# Tuning an antibody against the Pit-1 POU-specific domain

Target, the POU-specific domain of human pituitary-specific positive transcription factor 1 (Pit-1): MDSPEIRELEKFANEFKVRRIKLGYTQTNVGEALAAVHGSEFSQTTICRFENLQLSFKNACKLKAILSKWLEEAE

Starting antibody Fv: VH: QVQLVQSGAEVKKPGSSVKVSCKASGYTFTRYIIHWVRQAPGQGLEWIGVISAGLDLKAYNQKFKGRATITADKSTSTAYMELSSLRSEDTAVYYCARGGRVIPRPPGLMDVWGQGTLVTVSS VL: QIQLTQSPSSLSASVGDRVTITCSASSSVSYIYWYQQKPGKAPKAWIYKTSNLASGVPSRFSGSGSGTDYTLTISSLQPEDFATYYCQQSDGASYTFGGGTKVEIK

Folding the sequences together gives this model.
């Protein structure tokens, strides 16, 4: 099903990847920063799956909110 | 200079709650993590949890899940730790401590410590 | 959960003695951090990333180790070194302290 929320998620995932790379951070850097303050479920693989739209919709939406704040702090 | 200043000592009855504050100054509050650590009289250090005010993320020692609540107020650069359902074994000095920068990832060092807050739980 | 076991739990030594404190992890860790705590005071960062001295720490202190076995060494014990020393590890959001080693000066 193609919904506005799914389109917004796809747009953010692409933008996050582009901005992460421009800031000079690896997927590992992001995953490890989140793991240090929220737990071992976060890893390079978690970020990779988010960027490739391979997470469930529910998990992707939760991670989108976290990664928005990560971009603000990384800037 | 980097400084963490905690709220004053408290005496509490069993079954009540306590909320300890930790005011940070001398650095950008949202860019560093804050730990909470306690020490019962004559005992070692026990980690309670950690917060990133910038990421709005926290983690807890499993022992304290369900009783401890760690929060932060970015506008006042203050972290808080609330412990509920207090028991006599919760009598301890409670410390806040600054960890590393949250990005790229925080190192494990707790480099600046608050002065400690004695919480006494007695009937 | 990685457990840290410090040995000995306490020791007494004379000024000038070489003192070694051990910290054993239940499984391999990347780094050990050390803290000094004097009675009635908050802990102080002492050694970071296993072997690096924190600012202001005298050069008679050193740290070493890898894998599961780590040490803090005082090459020539001074009266001001009376304190309890704690090791600590961090993997993910799992922050664990050792039980502490109390150093007493004879």
């Amino acid at each position: 099903m193609d919904s506005p929320e799914i389109r917004e998620l796809e747009k953010f995932a692409n933008e996050f990847k582009v901005r992460r790379i421009k800031l000079g951070y690896t997927q590992t850097n992001v995953g490890e920063a989140l793991a240090a303050v929220h737990g071992s479920e976060f890893s390079q693989t978690t970020i990779c799956r988010f960027e490739n739209l391979q997470l469930s919709f529910k998990n992707a939406c939760k991670l989108k909110a976290i990664l928005s704040k990560w971009l603000e702090e990384a800037e | 200079q980097v400084q963490l200043v905690q709220s004053g000592a408290e005496v509490k009855k069993p079954g009540s709650s306590v909320k300890v504050s930790c005011k940070a100054s001398g650095y950008t509050f949202t860019r560093y993590i804050i730990h909470w650590v306690r020490q019962a009289p004559g005992q070692g250090l026990e980690w309670i949890g950690v917060i990133s005010a910038g990421l709005d993320l926290k983690a807890y020692n499993q022992k304290f899940k369900g009783r401890a609540t760690i929060t932060a107020d970015k506008s006042t650069s203050t972290a808080y730790m609330e412990l509920s359902s207090l028991r006599s074994e919760d009598t301890a000095v409670y410390y806040c401590a600054r960890g590393g920068r949250v990005i790229p990832r925080p190192p494990g060092l707790m480099d600046v410590w608050g002065q400690g807050t004695l919480v006494t739980v007695s009937s | 959960q990685i457990q840290l076991t410090q040995s000995p739990s306490s020791l007494s030594a004379s000024v000038g003695d070489r003192v070694t404190i051990t910290c054993s992890a239940s499984s391999s860790v990347s780094y050990i951090y050390w803290y000094q705590q004097k009675p009635g005071k908050a802990p102080k960062a002492w050694i970071y990333k296993t072997s690096n001295l924190a600012s202001g720490v005298p050069s008679r202190f050193s740290g070493s180790g890898s894998g599961t076995d780590y040490t803090l060494t005082i090459s020539s014990l001074q009266p001001e070194d009376f304190a309890t020393y704690y090791c600590q590890q961090s993997d993910g959001a799992s922050y664990t302290f050792g039980g502490g080693t109390k150093v007493e000066i004879k």

The site is mostly helical, spanning target Tyr25, much of Asn29 to Gly39, and a second patch between Ile66 and Glu75. Antibody residues are marked HC (heavy chain) or LC (light chain) and numbered sequentially along each chain; unmarked residues belong to the target.

All structures and binding changes here come from a model's predictions, not from measurements. Each design mutates the best so far, called the incumbent.

## 1. What does LC alanine 93 to glycine do?

Result: Predicted affinity is about the same, so the starting antibody stays. The backbone hydrogen bond from LC Ala93 to target Ala35 disappears, but neighbouring LC Gly92 gains one to Ser40, which may compensate.

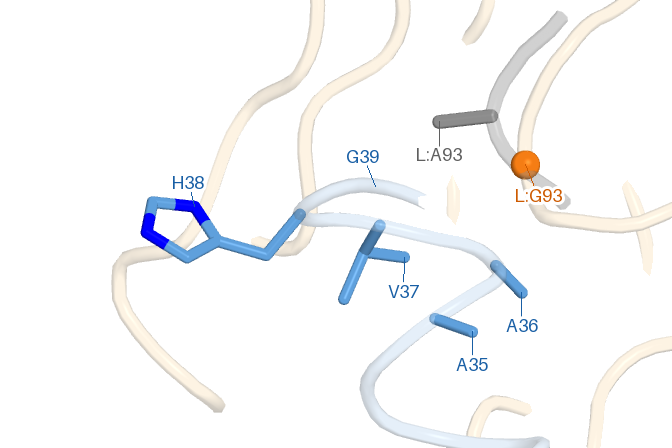
LC alanine 93 (gray) to glycine (orange), with target Ala35 through Gly39 in blue. Each close-up shows one of several predicted models, with close polar atoms joined by dashes; the description keeps to bonds found in a majority of the models.

## 2. How does HC isoleucine 103 to valine fare?

Result: The modelled interface improves slightly, making this the incumbent. Although one carbon smaller, valine still rests against target Tyr25, Trp70, Glu73 and Ala74. HC Arg101 and HC Val102 gain contacts with Glu73, and HC Pro106 with Ala33, suggesting that the loop settles closer.

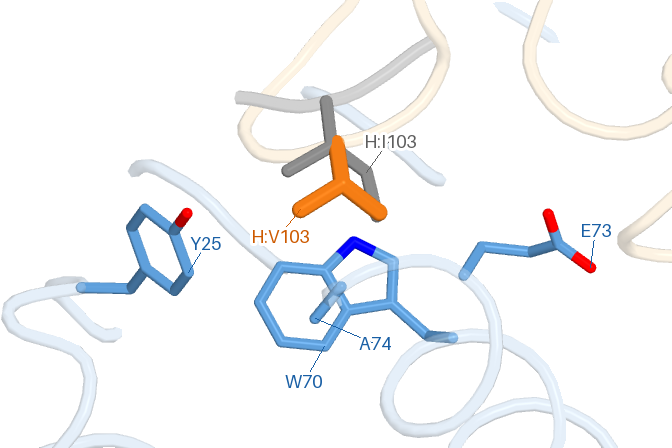
HC isoleucine 103 to valine, with target Tyr25, Trp70, Glu73 and Ala74.

## 3. What about HC lysine 58 to phenylalanine with HC arginine 105 to isoleucine?

Result: The pair is predicted to bind far more weakly and is dropped. HC position 58 loses its backbone hydrogen bonds to target Val37 and His38. Uncharged HC Ile105 cannot replace arginine's salt bridge to Glu32 and finds no lasting contact. Either loss could be responsible.

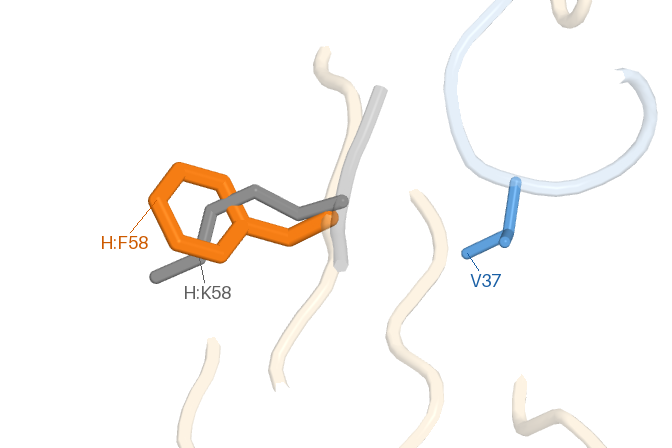
HC lysine 58 to phenylalanine, beside target Val37.

## 4. What follows from HC valine 102 to proline?

Result: The design underperforms badly in silico. Valine lies against target Glu73, whereas proline only grazes Ala33, Val37 and Trp70. HC Val103 also loses Tyr25. Proline restricts the backbone, so it may reshape the loop.

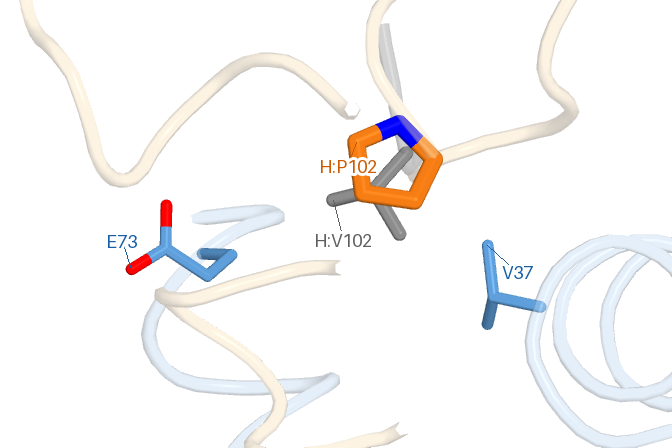
HC valine 102 to proline, with target Val37 and Glu73.

## 5. How does HC leucine 55 to methionine compare?

Result: Predicted affinity is lower, and leucine stays. Methionine keeps the contact with target Trp70 but gives up Lys69, while HC Arg101 and HC Val102 lose Glu73. Branched leucine may fit this surface better than a flexible, unbranched chain.

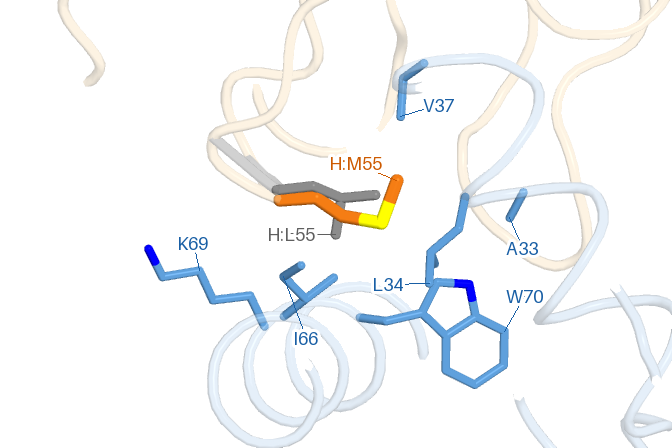
HC leucine 55 to methionine, with target residues including Ile66, Lys69 and Trp70.

## 6. What do HC arginine 31 to lysine and HC lysine 58 to threonine do together?

Result: This design outperforms the incumbent in silico and replaces it. Where arginine only brushes target Glu73, HC Lys31 forms a salt bridge and a hydrogen bond to its backbone, although HC Arg101 loses its own bond there. HC Thr58 preserves the backbone bonds to Val37 and His38. The new charge pair is a plausible cause, but neither mutation is tested alone.

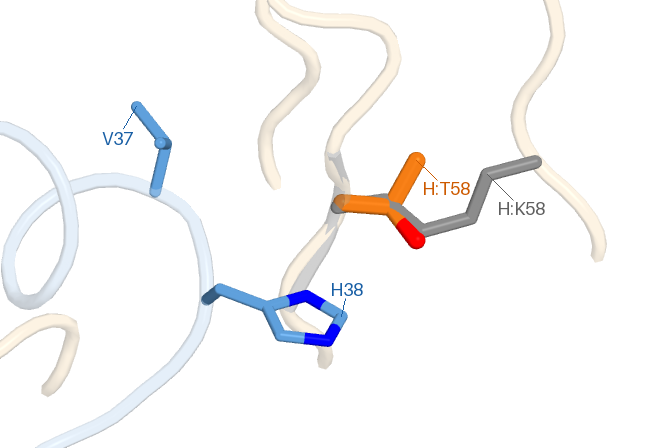
HC lysine 58 to threonine, with target Val37 and His38.

## 7. What happens with HC proline 106 to leucine?

Result: The modelled interface deteriorates sharply. Proline sits against target Ala33 and Ala36, and its compact, rigid ring may brace the loop. The leucine design cannot be placed on the target reliably, so there are no new contacts to interpret.

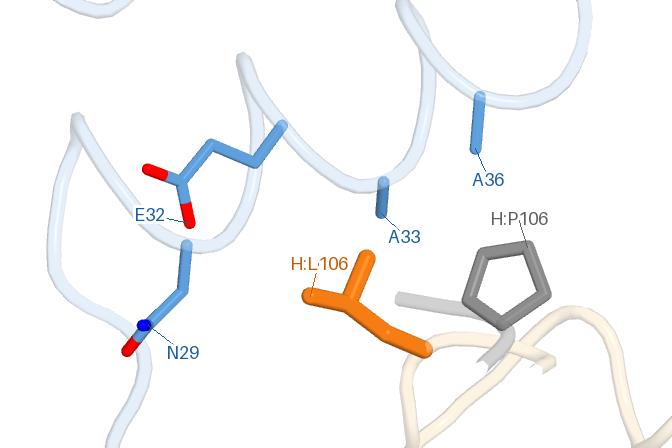
HC proline 106 to leucine, with target Asn29, Glu32, Ala33 and Ala36.

## 8. How do HC threonine 30 to serine and LC aspartate 91 to serine fare?

Result: The antibody is predicted to bind more tightly, and both mutations carry forward. HC Ser30 hydrogen-bonds to target Glu73 just as threonine does, and neither residue at LC position 91 touches the target consistently. The contacts do not explain the gain.

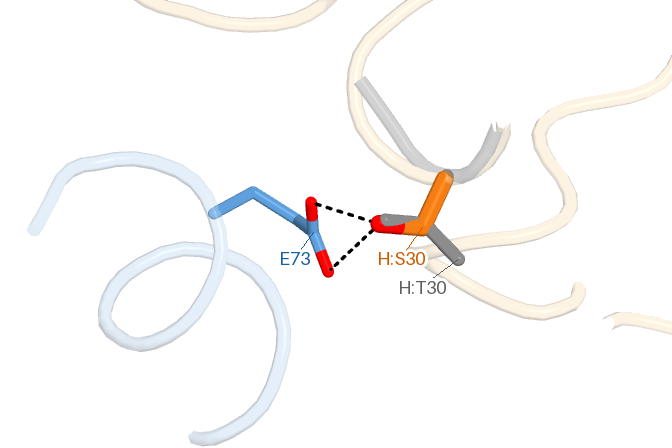
HC threonine 30 to serine, beside target Glu73.

## 9. What about HC threonine 58 to tryptophan with HC arginine 105 to lysine?

Result: Predicted affinity is essentially unchanged, so the incumbent stands. HC Lys105 retains the salt bridge to target Glu32, and HC Trp58 keeps the backbone bonds to Val37 and His38. Bulk at HC position 58 therefore seems unlikely to explain design 3 by itself.

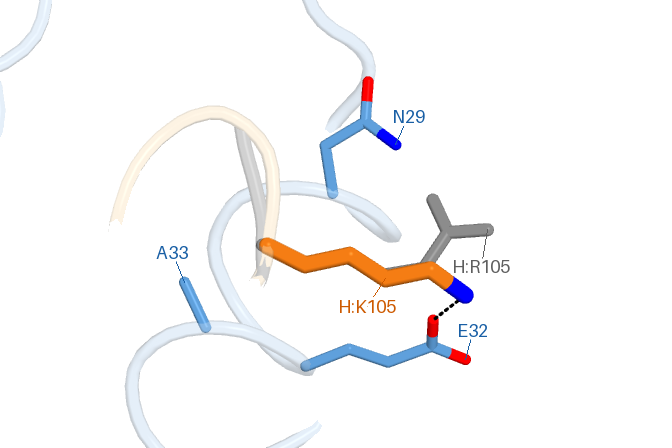
HC arginine 105 to lysine, with target Asn29, Glu32 and Ala33.

## 10. What comes of HC lysine 31 to arginine plus HC proline 104 to serine?

Result: The combination underperforms in silico and is set aside. HC Arg31 has a backbone hydrogen bond to target Glu73 but no salt bridge. HC Ser104 loses proline's packing against Tyr25 and Asn29, and the backbone bonds to Val37 also go. Both mutations may contribute.

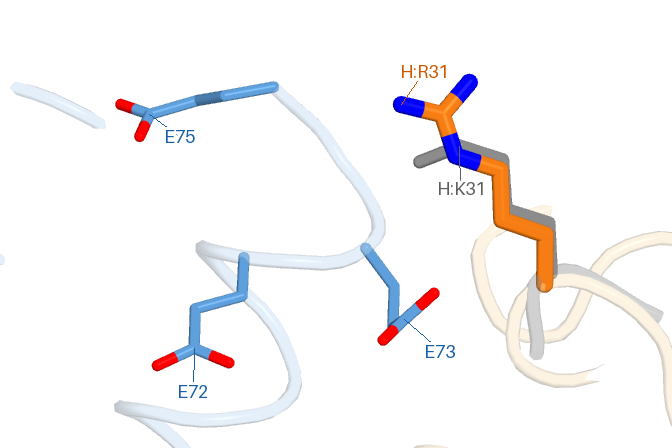
HC lysine 31 to arginine, with target Glu72, Glu73 and Glu75.

## 11. How do HC serine 30 to threonine and LC tyrosine 95 to threonine compare with the incumbent?

Result: Predicted affinity is much lower. HC Thr30 still bonds to target Glu73, but LC Thr95 loses tyrosine's hydrogen bond to the Ala36 backbone, and LC Ala93 releases Ala35. The shorter LC side chain is the likelier cause, though the pairing leaves this uncertain.

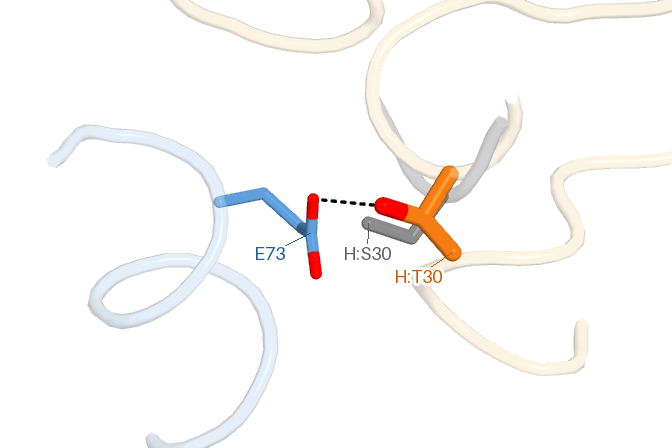
HC serine 30 to threonine, beside target Glu73.

## 12. What is the effect of HC leucine 55 to phenylalanine with HC arginine 105 to glutamine?

Result: The modelled interface deteriorates greatly. HC Phe55 adds contacts with target Leu34 and Ile66, but neutral HC Gln105 loses the Glu32 salt bridge. HC Ser30 and HC Lys31 also lose their polar bonds to Glu73. The extra packing apparently cannot offset these losses.

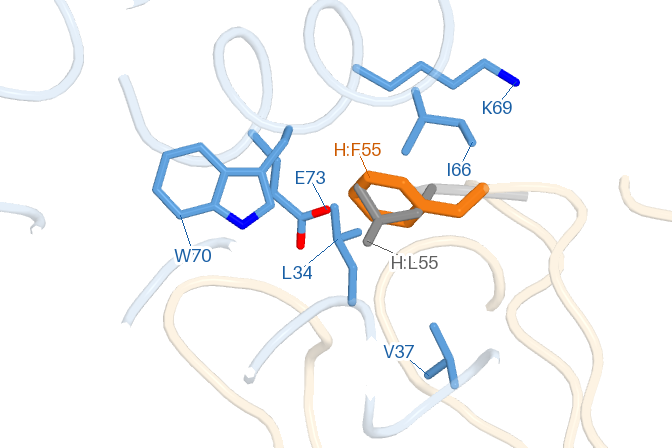
HC leucine 55 to phenylalanine, with target residues including Leu34, Ile66, Lys69 and Trp70.

## 13. What do HC threonine 58 to tyrosine and LC tyrosine 95 to tryptophan bring?

Result: This design is predicted to bind far more weakly. LC Trp95 keeps the bond to target Ala36 and adds packing there. However, HC Tyr58 loses the bond to His38, HC Ala59 loses its hold on Val37 and His38, and the Glu73 salt bridge breaks. Two larger side chains may shift the antibody's seating.

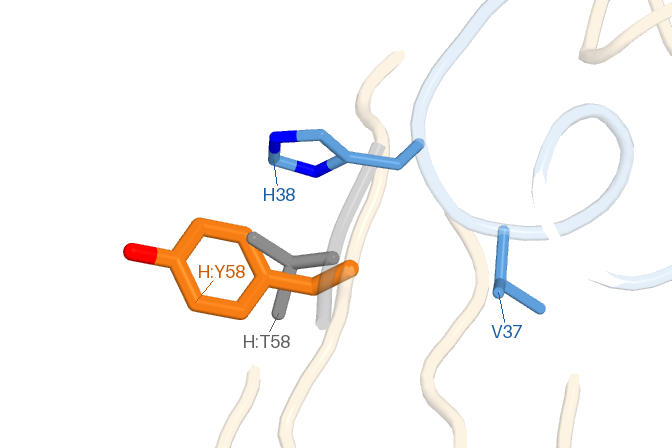
HC threonine 58 to tyrosine, with target Val37 and His38.

## 14. What does LC tyrosine 95 to phenylalanine do?

Result: In silico, it underperforms by a wide margin. Phenylalanine lacks only tyrosine's hydroxyl, and the hydrogen bond to the target Ala36 backbone vanishes. HC Ala59, HC Pro104 and HC Pro106 lose contacts too, suggesting that this bond helps position both chains.

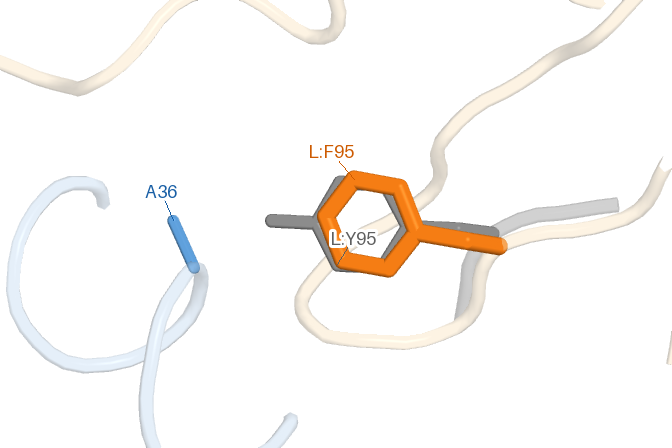
LC tyrosine 95 to phenylalanine, beside target Ala36.

## The final design

Design 8 is the best overall: VH: QVQLVQSGAEVKKPGSSVKVSCKASGYTFSKYIIHWVRQAPGQGLEWIGVISAGLDLTAYNQKFKGRATITADKSTSTAYMELSSLRSEDTAVYYCARGGRVVPRPPGLMDVWGQGTLVTVSS VL: QIQLTQSPSSLSASVGDRVTITCSASSSVSYIYWYQQKPGKAPKAWIYKTSNLASGVPSRFSGSGSGTDYTLTISSLQPEDFATYYCQQSSGASYTFGGGTKVEIK

Its predicted affinity is far higher than the starting antibody's, and its interface is modelled with confidence. It carries HC Ser30, HC Lys31, HC Thr58, HC Val103 and LC Ser91.

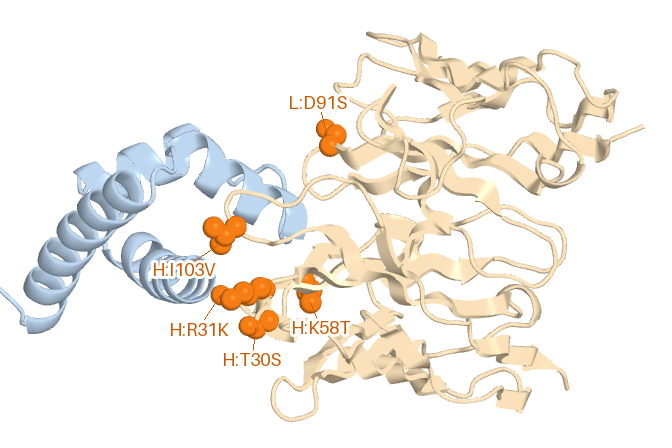
The final complex, with the target pale blue, the antibody pale orange and the mutated side chains as orange spheres.

## What this target wants

The predictions favor positive charges opposite two target glutamates: HC Lys31 at Glu73, and arginine or possibly lysine at HC position 105 for Glu32. HC Asp56 supplies the reverse pairing with Lys69.

For packing, they favor modest aliphatic side chains: HC Leu55 and HC Val103 against Trp70, with HC Ile33 and HC Leu57 against Val37. Hydrogen bonds secure target Ala36 to His38, through the LC Tyr95 hydroxyl and the backbone of HC positions 58 and 59. At HC position 58, keeping those bonds seems to matter more than side-chain size.

The clearest things to avoid in these predictions are removing the LC Tyr95 hydroxyl, introducing proline at HC position 102 and swapping HC Pro106 for leucine. Neutralizing HC position 105 or replacing HC Pro104 also looks unfavorable, though that evidence comes only from paired mutations.